The target is an aspartate/glutamate/uridylate kinase domain-containing protein from Methyloceanibacter, and the sequence used may be just one domain of it.

Target sequence: MNAPLPTSASRRHASAARPAVVKLGGSVVRAGTLNGWLDVIADAQRPIVLVPGGGALADEVRDCQRQLGFGDVTAHRMALLAMDQLAWAIAGMRPGYEVGTAVEDLCATLQRGLIAVWAPPRWSRTGRISKRRGG

The binder is a nanobody, with starting sequence: QVQLQESGGGLVQPGGSLRLSCAASGSISSSSLLGWYRQAPGKQREQVATITGRGKKGYADSVKGRFTISRDNAKNTVYLQMNSLKPEDTAVYYCNAAWLDGDGTVYDSWGQGTQVTVSS

Computed backbone of the complex, before any changes:
């Protein structure tokens, strides 16, 4: 989690504050409103975890699938990675947005008063794929 | 529920000016983001200018130095002053309000749009 230095703030934080989870679907990129939503989120002045969709990057996975012929399981994994690509794009667009993967990262970001953009680990194999990645 | 009504569009010559207004009916929080977007035929809608409840402004690069956004919270109105208009500014201009509730649910409202045409 965060460093122990903000012990009093951590105590108050743990008893009172729960971050809002804001989900931005792929439609905000297509509608051209992403920048506006990033302003709304930053202006809220509260703990926020942002969960972006894949947007146009996820749509491109389907075009690649048609052209290259890989199966649906592969396309699904690529679409999840497209969500991570948008997370990094958001962090690159704005100071005050940081990508985090583990809960510890998110908590540390929130304690600094920043917006945590969540890119959870995607390497969770399903029954449709081998249970382990090769080598 | 917020309803937005744009006005002030029209036909103008290159180099001219227009002032768009957007009046909100219903309760609009002073913390809501207000903004202007535009969409030309066959193109994606794009952000033109936004203003936060605390007055922070954002502009598309293509309009910086020519357009100015402002808000009057007492009148629940947002304005877009458009100077030095160019033919590429021709579009339908939409007013938008965006806000979050306490759980992080996103809400927005859109106006019907007002046509701006810049042509000789």
């Amino acid at each position: 989690m965060n460093a122990p230095l903000p012990t009093s703030a951590s105590r108050r934080h743990a008893s009172a504050a729960r971050p809002a989870v804001v989900k931005l679907g792929g439609s905000v990129v297509r509608a051209g409103t992403l920048n506006g939503w990033l302003d709304v989120i930053a202006d809220a002045q509260r703990p926020i975890v942002l969960v972006p969709g894949g947007g146009a990057l996820a749509d491109e996975v389907r075009d690649c699938q048609r052209q290259l012929g890989f199966g649906d399981v592969t396309a699904h994994r690529m679409a999840l990675l497209a969500m991570d690509q948008l997370a990094w794009a958001i962090a690159g667009m704005r100071p005050g947005y940081e990508v985090g993967t583990a809960v510890e990262d998110l908590c540390a970001t929130l304690q600094r008063g920043l917006i945590a953009v969540w890119a959870p680990p995607r390497w969770s194999r399903t029954g449709r794929i081998s249970k382990r990645r090769g080598g | 529920q917020v309803q937005l009504q744009e006005s002030g569009g029209g036909l103008v010559q290159p180099g001219g000016s227009l002032r768009l207004s957007c009046a909100a009916s219903g309760s609009i929080s002073s913390s809501s983001l207000l903004g202007w977007y535009r969409q030309a035929p066959g193109k994606q809608r794009e952000q033109v200018a936004t203003i936060t409840g605390r007055g922070k402004k954002g502009y598309a690069d293509s309009v910086k130095g020519r357009f100015t956004i402002s808000r009057d919270n007492a009148k629940n109105t947002v304005y877009l002053q458009m100077n030095s208009l160019k033919p590429e500014d021709t579009a339908v201009y939409y007013c938008n309000a965006a806000w979050l509730d306490g759980d992080g649910t996103v809400y927005d409202s859109w106006g019907q749009g007002t046509q701006v045409t810049v042509s000789s």

The site combines the target's strand from Ala20 to Leu24 with a helical stretch running to Ala44 and the loop just beyond. It offers nonpolar side chains at Val22, Trp37 and Val40, and acidic ones at Asp39 and Asp43. Every structure here is a prediction, and every binding outcome is inferred from those structures rather than measured.

Mutations are always in the nanobody, which is numbered sequentially rather than by an antibody scheme. Each round modifies the template, meaning the best design so far, and is compared with it.

## Round 1: Position 50

Thr50, in CDR2, only grazes the target's Asp39. Is Thr50→Ser predicted to improve on the template?

No, it is a step backward. Ser50 makes no lasting contact, and the nanobody shifts. Its Thr52 gains packing on the target's Val40, but its Leu100 loses that residue and its Trp110 leaves the target's Thr33. Serine lacks threonine's methyl group, which may help hold the binding surface in position.

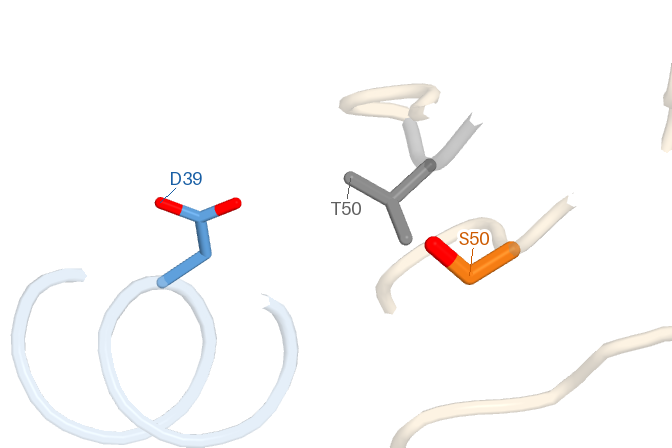
Thr50→Ser beside the target's Asp39, with the old side chain gray, the new one orange and target residues blue. In every panel, a dashed line is a polar contact in that particular model; the text goes by what most predictions agree on, which may be fewer bonds.

## Round 2: Position 104

Gly104, in CDR3, lies lightly against the target's Ala20, Val21 and Val22. Should we worry that Gly104→Ala might harm binding?

Yes, predicted binding is far worse, and the variant has no reliable placement on the target. An added methyl group might crowd the strand or restrict the loop's backbone in this template, though the contacts do not establish a cause.

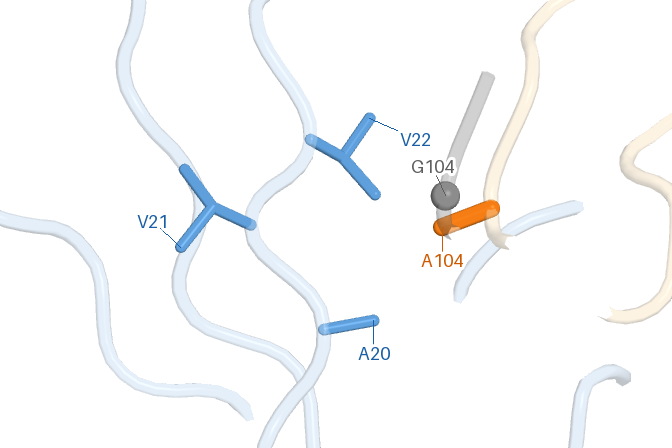
Gly104→Ala with the target's Ala20, Val21 and Val22.

## Round 3: Positions 33, 98 and 100

Leu33 in CDR1 rests on the target's Gly36 and Val40. In CDR3, Ala98 meets the target's Trp37, and Leu100 its Val22, Val40 and Ile41. Is Leu33→Phe + Ala98→Arg + Leu100→Gly a predicted gain, a loss or neutral?

A large loss, with no dependable model of the complex. The set adds bulk and charge against a nonpolar surface while removing a leucine that covers it. Any of these could be responsible.

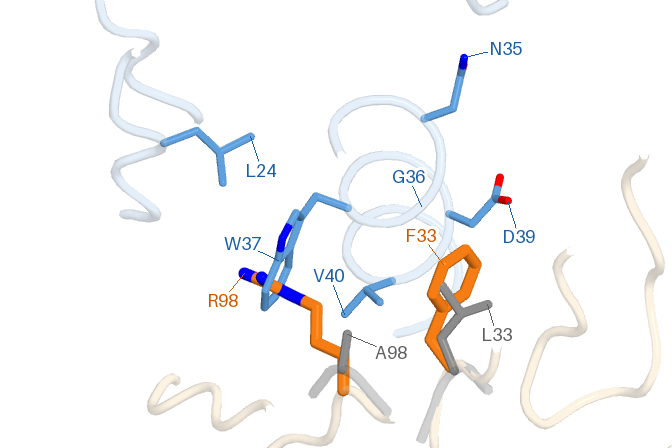
Leu33→Phe and Ala98→Arg laid onto the template's pose, near the target's Gly36, Trp37 and Val40.

## Round 4: Positions 102 to 104

In CDR3, the backbone of Gly102 hydrogen-bonds to the target's Arg46, while Asp103 and Gly104 skim the target around Ala20 and Val21. Would Gly102→Asp + Asp103→Arg + Gly104→Ile be expected to do better than the template?

No, far worse, and how the variant would sit is uncertain. Replacing both glycines may limit the turns this loop can make, but the rearranged charges could also matter.

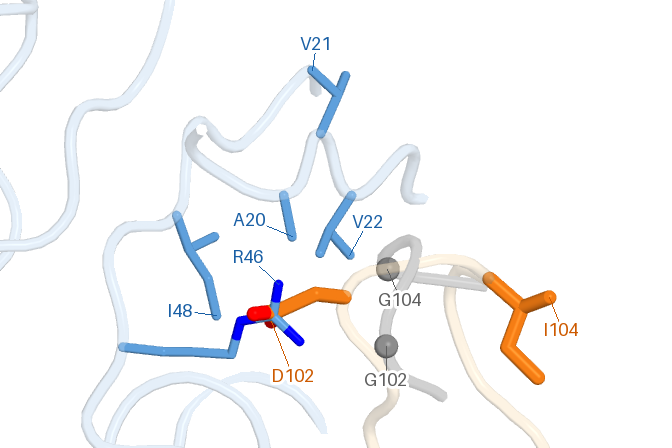
Gly104→Ile and Gly102→Asp laid onto the template's pose, with the target's Ala20, Val21, Val22 and Arg46.

## Round 5: Positions 99, 102 and 104

CDR3's Trp99 brushes the target's Trp37 and Val40, Gly102 bonds to the target's Arg46, and Gly104 borders the strand. Is there reason to fear for binding with Trp99→Met + Gly102→Trp + Gly104→Phe?

Yes, predicted binding falls sharply, and no convincing arrangement emerges. Large rings in place of glycines may be hard to accommodate, and losing Trp99 could also unsettle the loop.

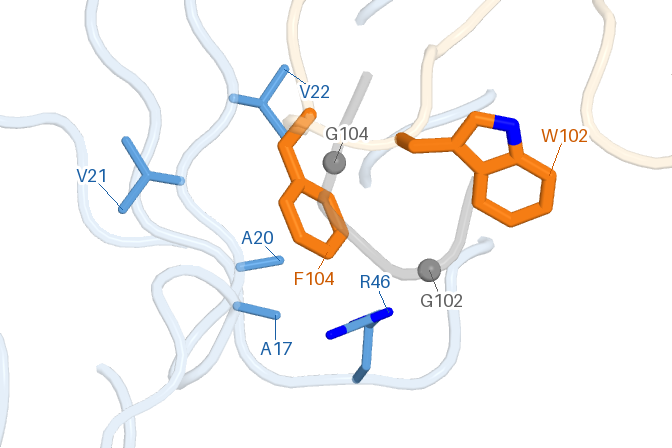
Gly104→Phe and Gly102→Trp with the target's Ala20, Val21, Val22 and Arg46.

## Round 6: Positions 33, 103 and 107

Leu33 sits against the target's Gly36 and Val40. In CDR3, Asp103 lightly meets the target's Arg18, Ala20 and Val21, and Tyr107 its Trp37. How should Leu33→Ile + Asp103→Ile + Tyr107→Ile be classed: gain, loss or neutral?

A predicted loss. Ile33 adds packing on the target's Trp37, but Ile103 only skims Val21 and Ile107 has no stable partner. The nanobody shifts and picks up contacts, including a backbone hydrogen bond from its Gly104 to the target's Lys23. However, its Arg54 gives up a salt bridge to the target's Asp43 and all its hold on Gln45, which may outweigh those additions.

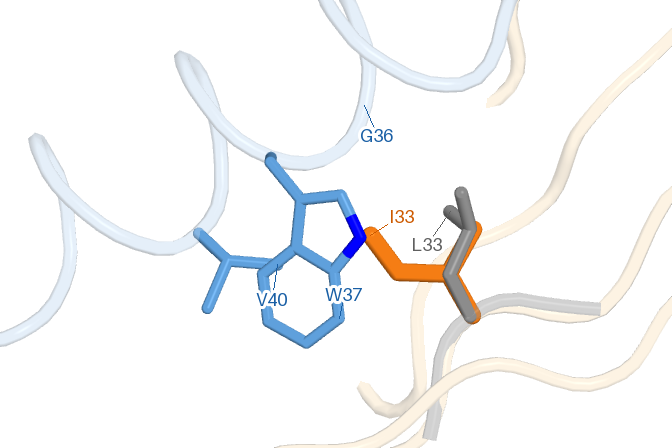
Leu33→Ile with the target's Gly36, Trp37 and Val40, the old binder laid onto the new pose.

## Round 7: Positions 53, 100 and 104

CDR2's Gly53 is just within reach of the target's Asp43. Leu100 covers the target's Val22, Val40 and Ile41, and Gly104 edges the strand. Does Gly53→Ser + Leu100→Ile + Gly104→Ser come out ahead in the prediction?

No, it falls far behind, without a trustworthy bound structure. Isoleucine branches closer to the backbone than leucine, and each serine reduces backbone freedom. These possible costs cannot be separated.

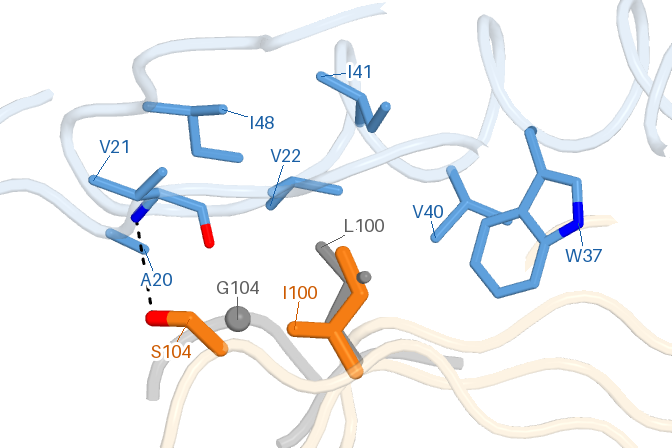
Leu100→Ile and Gly104→Ser with the target's Ala20, Val21, Val22, Val40 and Ile41.

## Round 8: Position 106

Val106, in CDR3, packs against the target's Trp37. Might Val106→Ala weaken binding?

No, it is predicted to strengthen it, and this variant becomes the template. Ala106 still meets Trp37, so a methyl group suffices for that contact. The smaller side chain may let the loop settle more comfortably against the ring, although no new contact accounts for the gain.

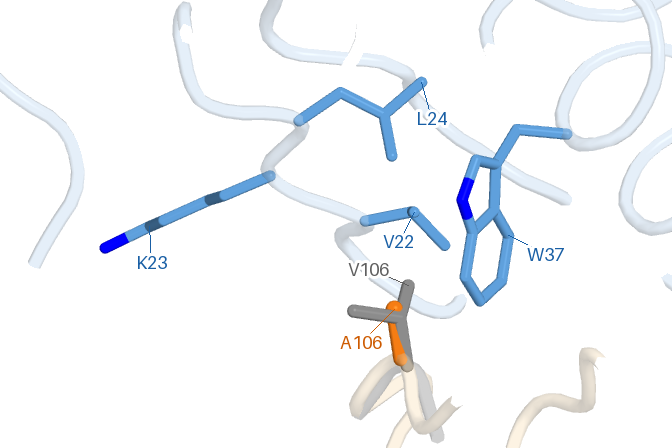
Val106→Ala with the target's Trp37, Val22, Lys23 and Leu24.

## Round 9: Position 98

Ala98, near the base of CDR3, also rests on the target's Trp37. Does Ala98→Trp count as a gain, a loss or neutral?

A large predicted loss, leaving the binding position unresolved. With no other mutation involved, the cost belongs to this substitution. Tryptophan's rigid double ring is probably too large for the space beside the helix.

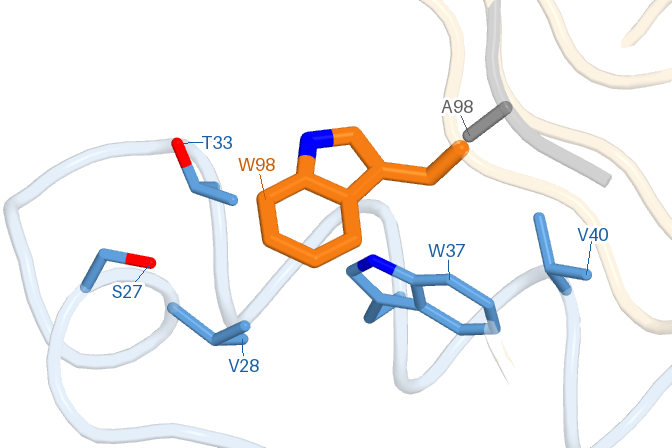
Ala98→Trp with the target's Thr33, Trp37 and Val40.

## Round 10: Positions 98, 104 and 107

Ala98 packs on the target's Trp37, Tyr107 grazes the same ring, and Gly104 skims the strand. Is Ala98→Leu + Gly104→Ala + Tyr107→His predicted to be an improvement?

Yes, and all three mutations are carried forward. Leu98 spans the target's Thr33, Gly36 and Trp37, while Ala104 and His107 remain marginal contacts. The nanobody's Leu33 now reaches the target's Asp39, although Leu100 leaves the target's Ile41 and Gly102 loses its bond to Arg46.

Leucine plausibly fills space that alanine leaves open and tryptophan overfills, but its contribution is not isolated. Gly104→Ala, so costly alone in round 2, is accommodated here, so its effect seems to depend on the surrounding sequence.

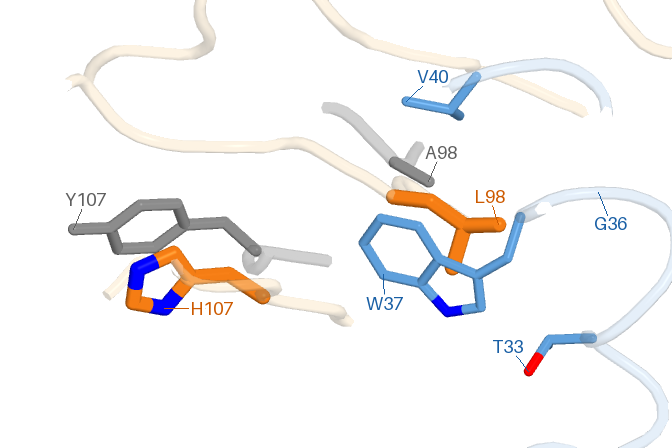
Ala98→Leu and Tyr107→His with the target's Thr33, Gly36, Trp37 and Val40.

## Round 11: Positions 29, 33 and 56

In CDR1, Ser29 has no consistent partner, and Leu33 lies on the target's Gly36, Asp39 and Val40. CDR2's Lys56 barely reaches the target's Asp43. Should Ser29→Gly + Leu33→Ala + Lys56→Arg make us nervous?

No, predicted binding improves, and the set joins the template. Gly29 makes no regular contact, and Ala33 only brushes the target's Val40. Arg56 packs on the target's Asp39 and Asp43 and forms a salt bridge with Asp43. Arginine's long reach and broad charged tip suit these acids, making it a likely contributor, though the smaller residue at 33 may help too.

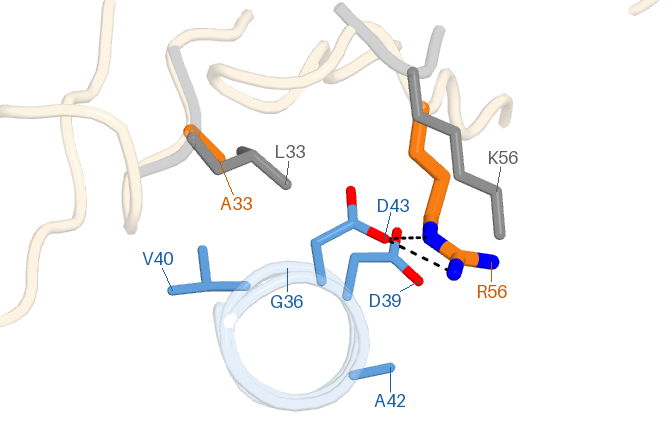
Leu33→Ala and Lys56→Arg with the target's Gly36, Asp39, Val40 and Asp43.

## Round 12: Positions 33, 56 and 98

Ala33 sits lightly by the target's Val40, Arg56 pairs with its Asp43, and Leu98 covers its Thr33, Gly36 and Trp37. Where does Ala33→Phe + Arg56→Tyr + Leu98→Trp fall: gain, loss or neutral?

A heavy predicted loss, with no credible docking. Tyrosine cannot form the salt bridge, and the other rings may crowd the helix. Tryptophan at 98 is a particular suspect, given its effect alone in round 9.

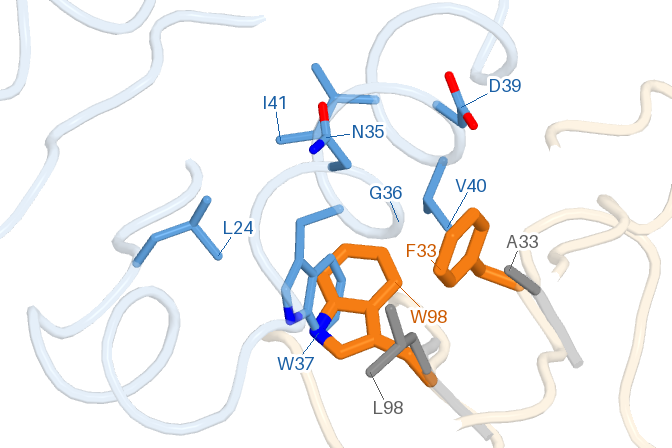
Leu98→Trp and Ala33→Phe laid onto the template's pose, near the target's Gly36, Trp37 and Val40.

## Round 13: Position 100

Leu100 now nestles against the target's Val22, Trp37 and Val40. Would Leu100→Tyr be expected to beat the template?

No, it is a step backward. Tyr100 touches the same residues, so the contacts alone do not explain the decline. A flat ring with a polar hydroxyl may fit this nonpolar patch less well than leucine does.

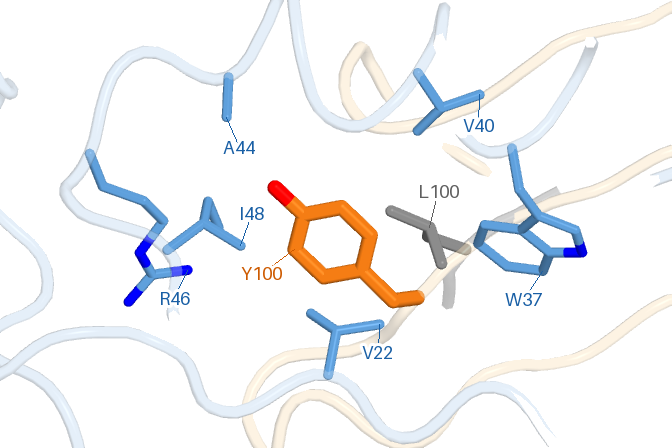
Leu100→Tyr with the target's Val22, Trp37 and Val40.

## Round 14: Position 102

In the current template, CDR3's Gly102 has no persistent contact with the target. Could Gly102→Arg damage binding?

No, predicted binding stays about the same, and the template keeps glycine. Arg102 only glances off the target's Arg46. The side chain probably remains mostly in solvent, where it neither helps nor interferes.

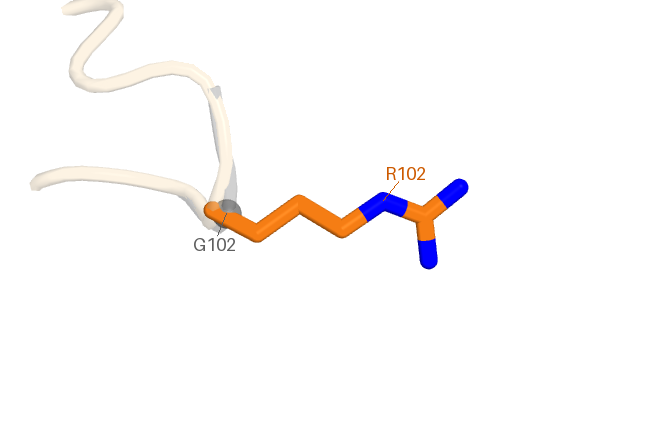
Gly102→Arg, with no target residue close enough to be drawn.

## Round 15: Positions 31, 54 and 100

CDR1's Ser31 skims the target's Val40 and Ala44. CDR2's Arg54 packs on and hydrogen-bonds to the target's Gln45 and Asp43, the latter bond going to the backbone. Leu100 occupies the nonpolar patch. Is Ser31→Trp + Arg54→Thr + Leu100→Asp a gain, a loss or neutral?

A large predicted loss, and the nanobody moves. Trp31 packs on the target's Val22 and Ala44, and Thr54 bonds to Asp43 but misses Gln45. Asp100 loses its hold altogether, and the nanobody's Arg56 leaves the target's Asp39. A carboxylate is a poor match for the nonpolar patch, and the shorter side chain at 54 may add to the cost.

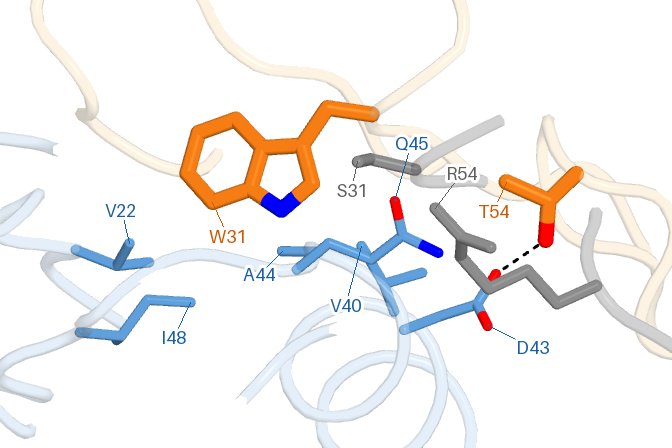
Arg54→Thr and Ser31→Trp with the target's Val22, Asp43, Ala44 and Gln45.

## Round 16: Positions 54, 56 and 100

Arg54 holds the target's Asp43 and Gln45, Arg56 its Asp39 and Asp43, and Leu100 its Val22, Trp37 and Val40. Is Arg54→Lys + Arg56→Asn + Leu100→Phe a predicted advance?

No, it is far worse. Lys54 keeps the packing and the backbone bond but loses the hydrogen bond to the target's Gln45. Asn56 hydrogen-bonds to Asp43, without the salt bridge or the reach to Asp39. Phe100 adds the target's Ile41 to its contacts. The weakened polar network may be responsible, though the ring at 100 could also fit poorly, as tyrosine seems to.

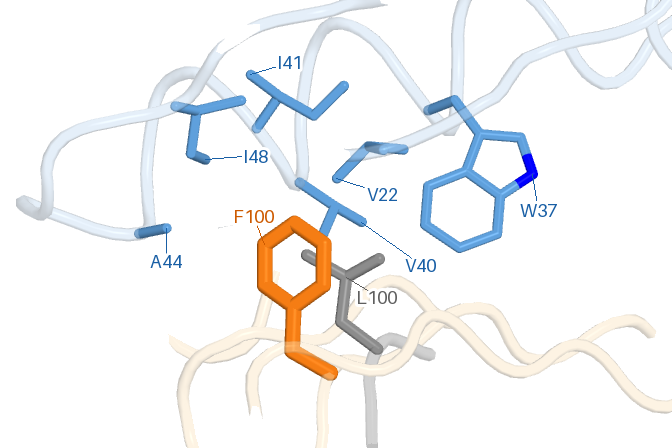
Leu100→Phe with the target's Val22, Trp37, Val40 and Ile41.

## Round 17: Position 34

Leu34, in CDR1, makes no sustained contact with the target. Is Leu34→Met a threat to binding?

No, it is predicted to leave binding roughly unchanged, and it is not adopted. Met34 has no target partner either. This position probably faces the nanobody's core, where a similar nonpolar side chain can serve.

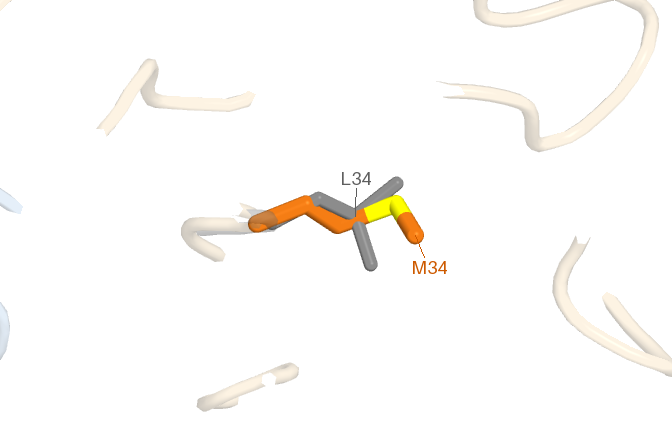
Leu34→Met, with no target residue near enough to be drawn.

## What the target wants

The best design is the template from round 11, carrying Ser29→Gly + Leu33→Ala + Lys56→Arg + Ala98→Leu + Gly104→Ala + Val106→Ala + Tyr107→His. Its interface is modelled with confidence, and it is predicted to bind far better than the starting nanobody.

Final sequence: QVQLQESGGGLVQPGGSLRLSCAASGSIGSSSALGWYRQAPGKQREQVATITGRGRKGYADSVKGRFTISRDNAKNTVYLQMNSLKPEDTAVYYCNALWLDGDATAHDSWGQGTQVTVSS

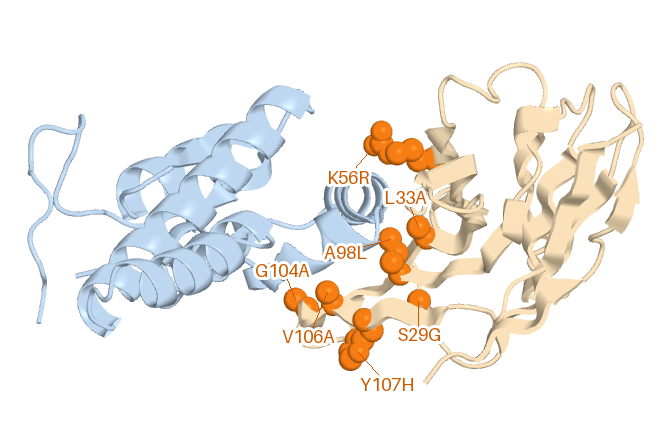
The whole final complex, with the target pale blue, the binder pale orange and side chains that differ from the start as orange spheres.

On the nonpolar side of the site, the predictions favor aliphatic side chains of modest size. The binder's Leu98 lies on the target's Thr33, Gly36 and Trp37, Leu100 covers Val22, Trp37 and Val40, and a small Ala106 sits against Trp37. The framework's Tyr37 and Trp110, never varied, pack on the target's Thr33.

On the acidic side, they favor long, positively charged hydrogen-bond donors. The binder's Arg56 spans the target's Asp39 and Asp43, and Arg54 links Asp43 and Gln45, with Thr52 also bonding to Asp43. Both arginines are worth keeping, although the evidence comes from combined mutations.

The clearest things to avoid are tryptophan at binder position 98, tyrosine at 100 and serine at 50, each predicted to be harmful alone. Combinations with charge at 98 or 100, phenylalanine at 33 or bulk at 104 also fare badly, and even alanine at 104 depends on its context. Positions 34 and 102 tolerate the single substitutions tried, with no predicted benefit.